# Nanobody swaps against a Runella PIN domain protein

The target, from a Runella PIN domain-containing protein: MGARYLIDTSGYSRYLDDRLSVESSEFMDSVLEDAPAMCFVVKIELRSFQGDVDREHTIADLVNSSRIIELTDDVIEKTIELRKKAKIKLPDAIIAATAIIHNLTLLSTNDSDFLKVPKLKYKSLNT

The starting nanobody: QVQLVESGGGLVQAGGSLRLSCAASGALSDVKYLTWFRQAPGKEREFVAAVSRRGSYTTYLPSVKGRFTISRDNAKNTVYLQMSSLKPEDTAVYYCGGGNRFLAWRESGYPYWGQGTQVTVSS

The site is mostly helical and lies within target residues 15 to 34 and 52 to 65, where many acidic side chains mingle with leucines. Numbering is sequential along each chain and follows no antibody scheme.

All structures and changes in binding described here come from computation, and none has been seen in an experiment. Each round makes one swap in the template, the best nanobody so far. CDR1, CDR2 and CDR3 are its binding loops.

## Lysine in place of Arg53

What happens when CDR2 trades one positive side chain for another?

The swap is predicted to be tolerated, but brings no clear gain, so the starting design remains the template. Neither version can be placed reliably on the target, leaving no contacts to compare.

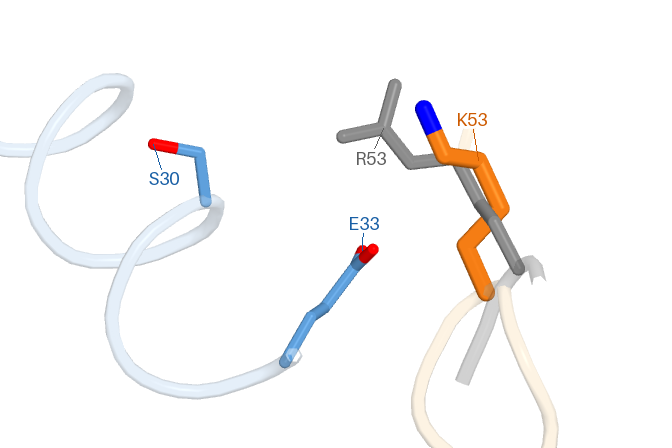
Lysine (orange) in place of Arg53 (gray), with target Ser30 and Glu33 in blue. Throughout, dashed lines are the polar contacts of just the one model drawn; the text counts only contacts that most of the models share.

## Aspartate in place of Tyr57

How does a short acid fare instead of an aromatic ring in CDR2?

This variant is expected to be a weaker binder and is dropped. Its position is uncertain, though negative charge may be unwelcome at so acidic a site.

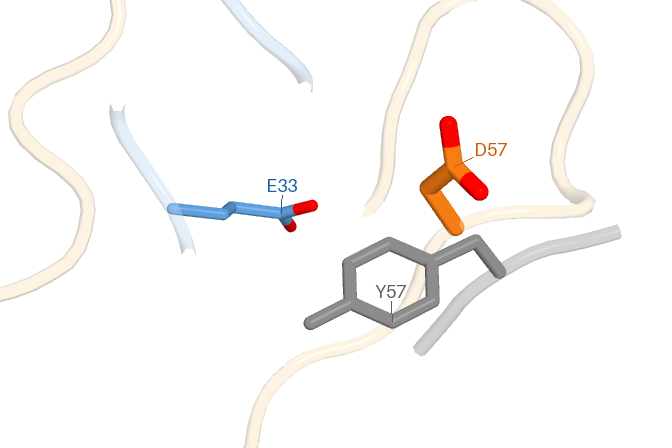
Aspartate in place of Tyr57, with target Glu33 and the old binder overlaid on the new pose.

## Glutamate in place of Arg101

What does reversing a charge in CDR3 do?

The reversal is predicted to be damaging, and arginine stays. Repulsion from the target's acids is plausible, but no dependable structure confirms it.

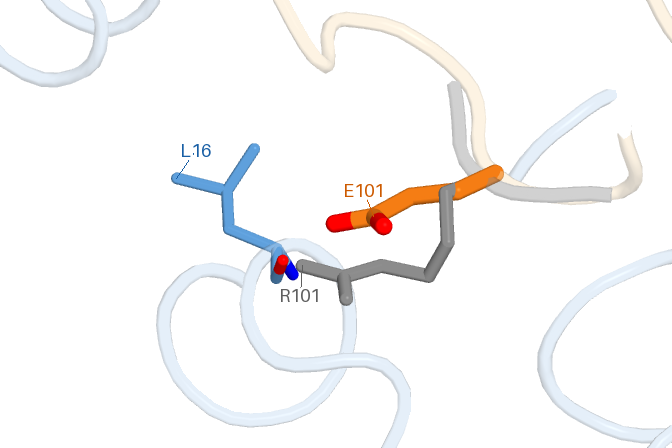
Glutamate in place of Arg101, with target Leu16 and the old binder overlaid on the new pose.

## Asparagine in place of Arg101

What if the same position takes a neutral amide?

A weaker binder is again expected, with no settled placement, and the template stands. Since asparagine adds no negative charge, losing arginine's charge or reach may be costly in itself.

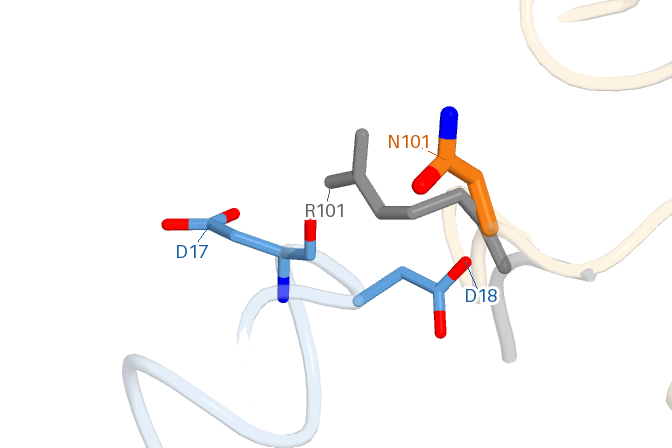
Asparagine in place of Arg101, with target Asp17 and Asp18 and the old binder overlaid on the new pose.

## Arginine in place of Trp105

How does a positive side chain compare with a large ring in CDR3?

The swap is predicted to be damaging and is discarded. Contacts are unresolved, but added positive charge apparently does not make up for tryptophan's broad surface.

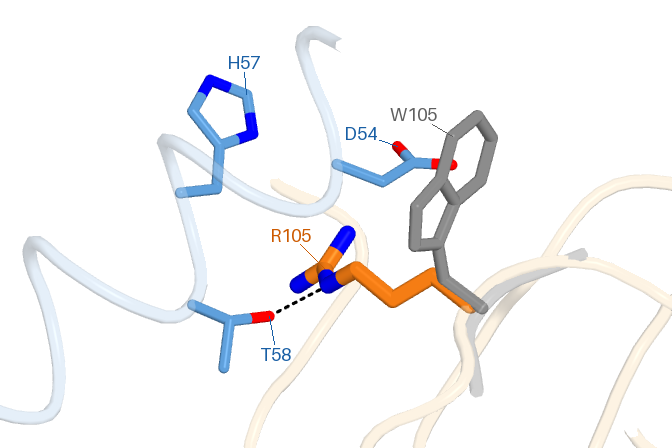
Arginine in place of Trp105, with target Asp54, His57 and Thr58 and the old binder overlaid on the new pose.

## Tyrosine in place of Arg106

And what of trading a charge for a ring at the next CDR3 position?

The result is expected to be a weaker binder, so Arg106 is retained. Neither design has a trustworthy pose that could show why.

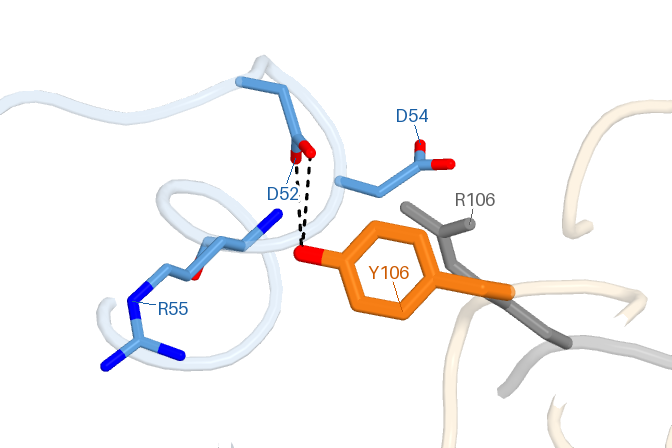
Tyrosine in place of Arg106, with target Asp52, Asp54 and Arg55.

## Tyrosine in place of Asn100

What follows when a small amide in CDR3 becomes a bulky aromatic?

This change is predicted to be damaging and is left behind. The ring might crowd the loop, but there are no reliable contacts to support that guess.

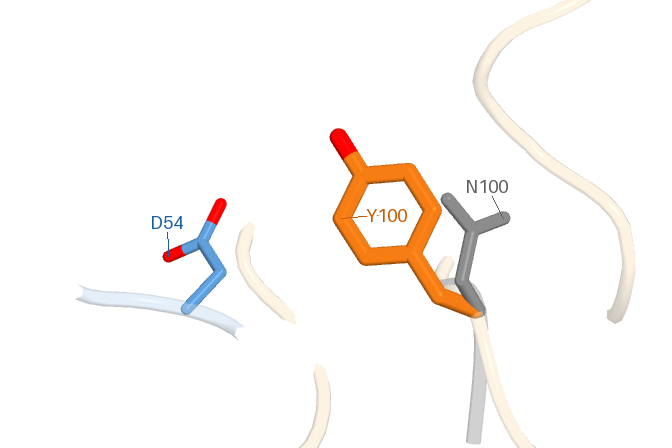
Tyrosine in place of Asn100, with target Asp54 and the old binder overlaid on the new pose.

## Tyrosine in place of Phe102

What difference does a hydroxyl make on this CDR3 ring?

The tyrosine version is expected to be a weaker binder, and phenylalanine stays. Burying an unpaired hydroxyl is generally costly, though the placement is too doubtful to say whether that happens here.

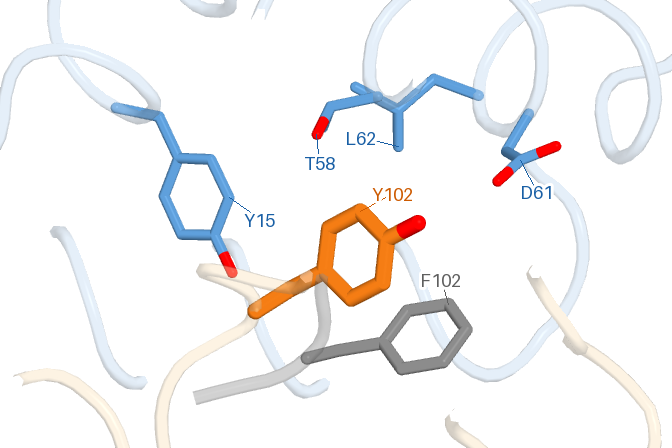
Tyrosine in place of Phe102, with target Tyr15, Thr58, Asp61 and Leu62 and the old binder overlaid on the new pose.

## Serine in place of Phe102

What if that ring gives way to a small polar side chain?

Serine is also predicted to be damaging, leaving the template unchanged and the pose undetermined. Together, the two swaps suggest a preference for a nonpolar side chain here.

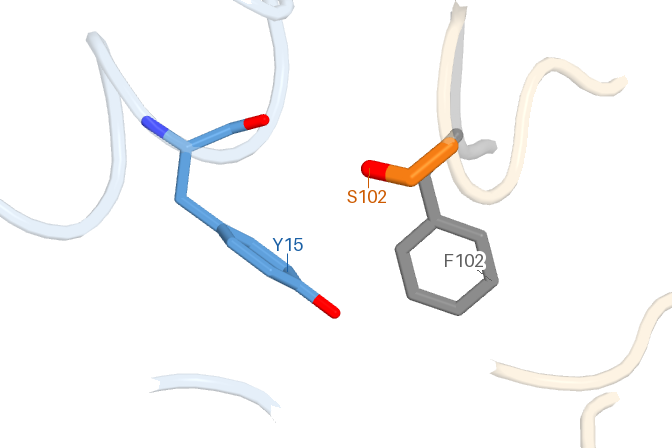
Serine in place of Phe102, with target Tyr15 and the old binder overlaid on the new pose.

## Histidine in place of Tyr57

How does a smaller polar ring do in CDR2?

Histidine is predicted to be tolerated, about level with tyrosine, and is not adopted. Neither ring gives the nanobody a well-defined seat on the target.

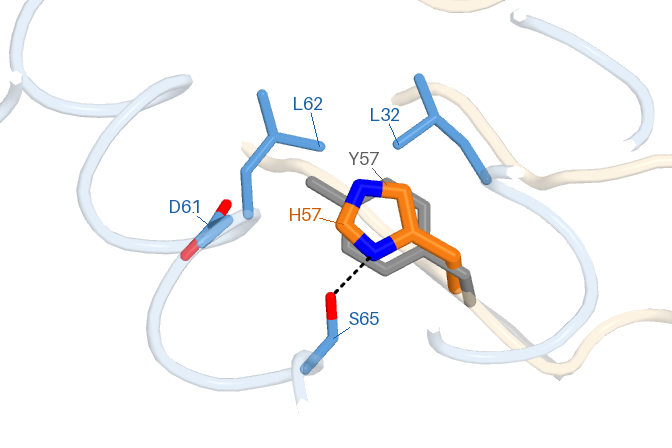
Histidine in place of Tyr57, with target Leu32, Asp61, Leu62 and Ser65 and the old binder overlaid on the new pose.

## Phenylalanine in place of Tyr57

What comes of removing only the hydroxyl?

This design is expected to be a stronger binder and becomes the template. Where the tyrosine version has no reliable pose, this one does, with Phe57 resting against target Asp61, Leu62 and Ser65. A wholly nonpolar ring probably suits the surface around Leu62 better than tyrosine, histidine or aspartate does.

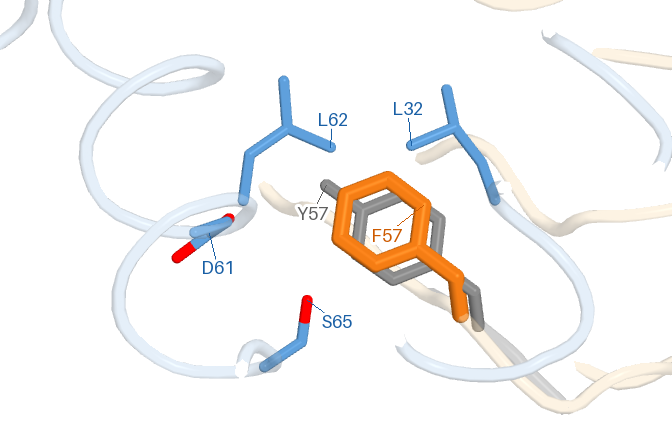
Phenylalanine in place of Tyr57, with target Leu32, Asp61, Leu62 and Ser65 and the old binder overlaid on the new pose.

## Leucine in place of Arg53

How does this charged CDR2 position respond to a hydrophobic residue?

The swap is predicted to be severely damaging and is rejected. In the template, the backbone of Arg53 hydrogen-bonds to target Glu33, whereas with leucine the whole pose becomes uncertain. That bond alone does not explain the loss, since leucine has the same backbone. Lysine's tolerance in the starting design suggests that positive charge matters here.

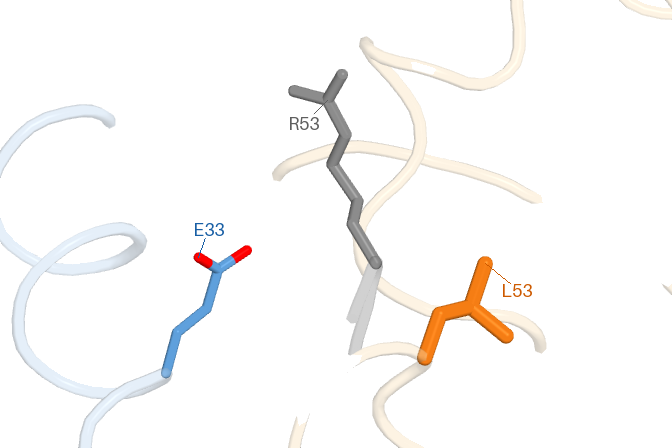
Leucine in place of Arg53, with target Glu33.

## Glutamine in place of Arg101

What does a fairly long, uncharged side chain do at this CDR3 position?

A far weaker binder is expected, so arginine stays. The template's Arg101 forms a salt bridge with target Asp18, which glutamine cannot make, and the variant has no dependable placement. Glutamate, asparagine and glutamine all remove the positive charge, a likely common cause of their results.

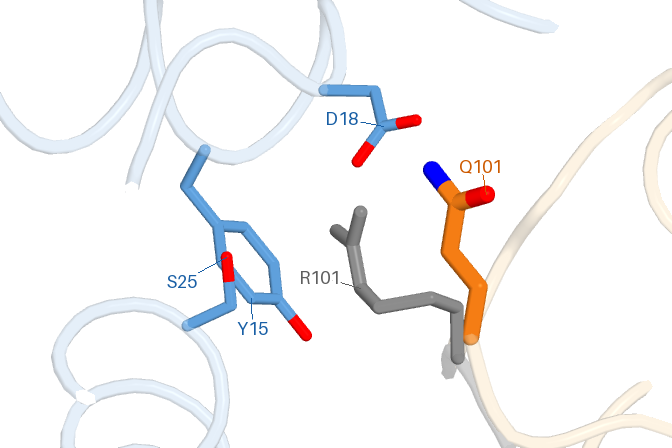
Glutamine in place of Arg101, with target Tyr15, Asp18 and Ser25 and the variant overlaid on the earlier pose.

## Glycine in place of Phe57

What happens with no side chain at position 57?

Glycine is predicted to be highly damaging and is discarded. Nothing replaces the ring against target Asp61, Leu62 and Ser65, and the nanobody loses its defined position. Lost packing and a more flexible loop may both contribute.

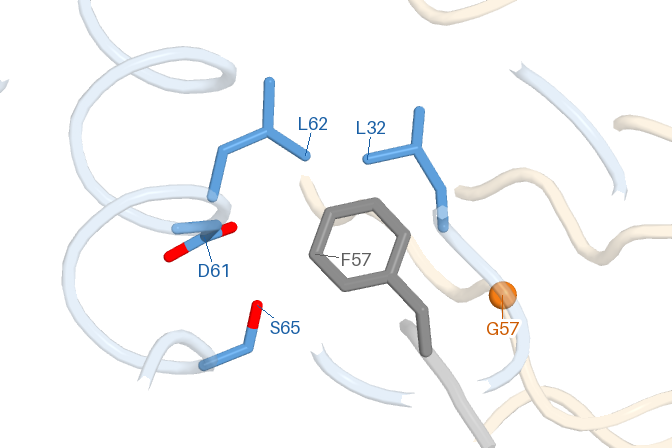
Glycine in place of Phe57, with target Leu32, Asp61, Leu62 and Ser65 and the variant overlaid on the earlier pose.

## Isoleucine in place of Phe57

How does a branched aliphatic side chain compare with the ring?

The variant is expected to be an about equally strong binder, and the template keeps Phe57. Isoleucine still touches target Leu62, but meets Leu32 instead of Asp61 and Ser65. Hydrophobic bulk thus seems to matter more than aromaticity.

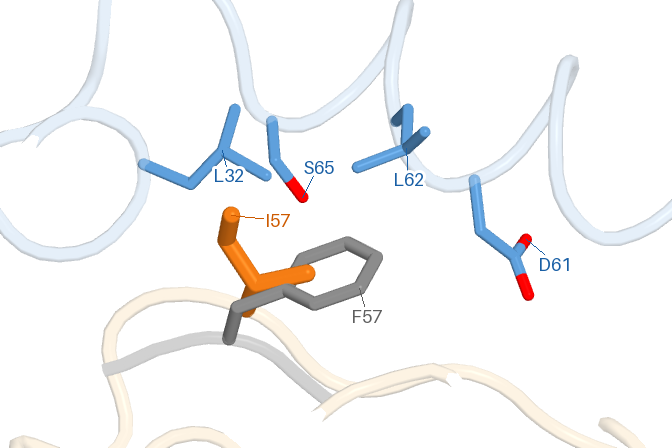
Isoleucine in place of Phe57, with target Leu32, Asp61, Leu62 and Ser65.

## Arginine in place of Lys32

What is the effect of exchanging basic residues in CDR1?

The swap is predicted to be strongly advantageous and joins Phe57 in the template. Lysine forms a salt bridge with target Glu26, and arginine keeps it while also lying against that residue. Elsewhere, nanobody Ser56 now presses on target Glu33 and hydrogen-bonds to it through its own backbone, while nanobody Arg101 gains a hydrogen bond to the backbone of target Leu16. Arginine's longer reach and flat guanidinium group may help seat the whole interface.

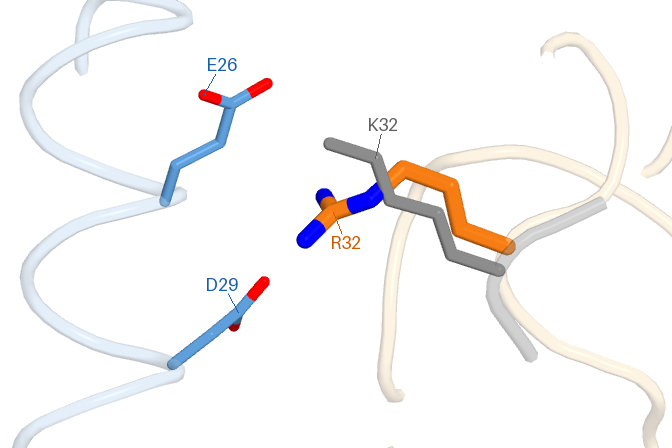
Arginine in place of Lys32, with target Glu26 and Asp29.

## Leucine in place of Ser52

What happens when a small polar residue in CDR2 becomes larger and hydrophobic?

A stronger binder is expected, and leucine is carried forward. Serine's hydrogen bond to target Glu33 gives way to packing against target Asp29, Leu32 and Glu33, and the added nonpolar contact may outweigh the lost bond.

CDR3 contacts shift too. Nanobody Arg101 hydrogen-bonds to the target backbone at Leu20 instead of Leu16, and stops packing against Asp18 while keeping the salt bridge. Nanobody Phe102 meets target Tyr15, and nanobody Leu103 leaves target Thr58. In CDR2, Arg54 gains a hydrogen bond to the backbone of target Ser30.

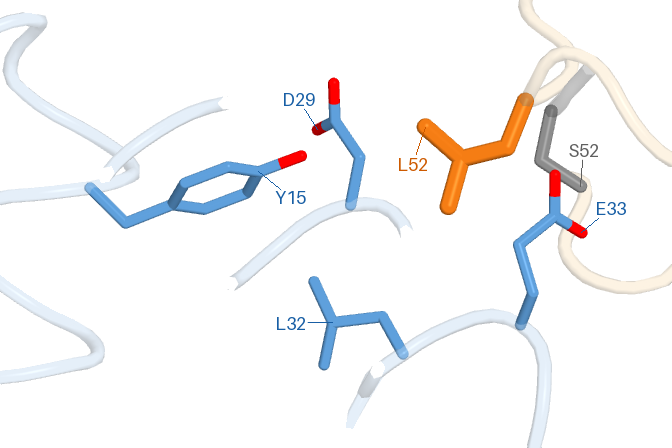
Leucine in place of Ser52, with target Tyr15, Asp29, Leu32 and Glu33.

## The resulting design

The best design carries arginine in place of Lys32, leucine in place of Ser52 and phenylalanine in place of Tyr57. It is expected to be a far stronger binder than the start, and its interface is modelled with confidence.

Its sequence: QVQLVESGGGLVQAGGSLRLSCAASGALSDVRYLTWFRQAPGKEREFVAAVLRRGSFTTYLPSVKGRFTISRDNAKNTVYLQMSSLKPEDTAVYYCGGGNRFLAWRESGYPYWGQGTQVTVSS

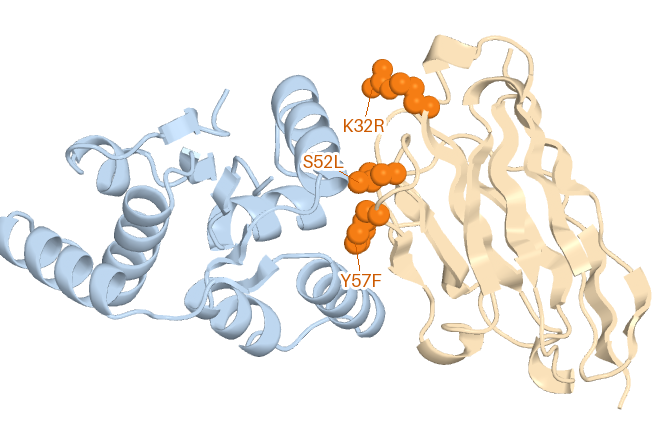
The whole final complex, with the target pale blue, the nanobody pale orange and the changed side chains as orange spheres.

## What this target wants

The predictions favor positive side chains facing the target's acids. Arginine is preferred to lysine at nanobody position 32, opposite target Glu26, and to every replacement tried at 101, opposite target Asp18. Position 53 appears to want a basic residue as well.

They also favor hydrophobic bulk: leucine at nanobody position 52 against target Leu32, phenylalanine or isoleucine at 57 against target Leu62, and phenylalanine at 102 against target Tyr15. Nanobody Trp105, lying against target Leu16, Asp54, Arg55 and Thr58, is worth keeping, as is nanobody Arg106 against target Asp17.

Other modelled contacts remain untested by swaps. Among them, nanobody Tyr33 engages target Asp29, nanobody Arg54 and Ser56 hold target Glu33, and nanobody Thr59, Tyr60 and Lys65 gather around target Asp61.

The predictions argue against glycine or polar residues at nanobody position 57, tyrosine or serine at 102, leucine at 53, removing the positive charge at 101, arginine at 105, and tyrosine at 100 or 106.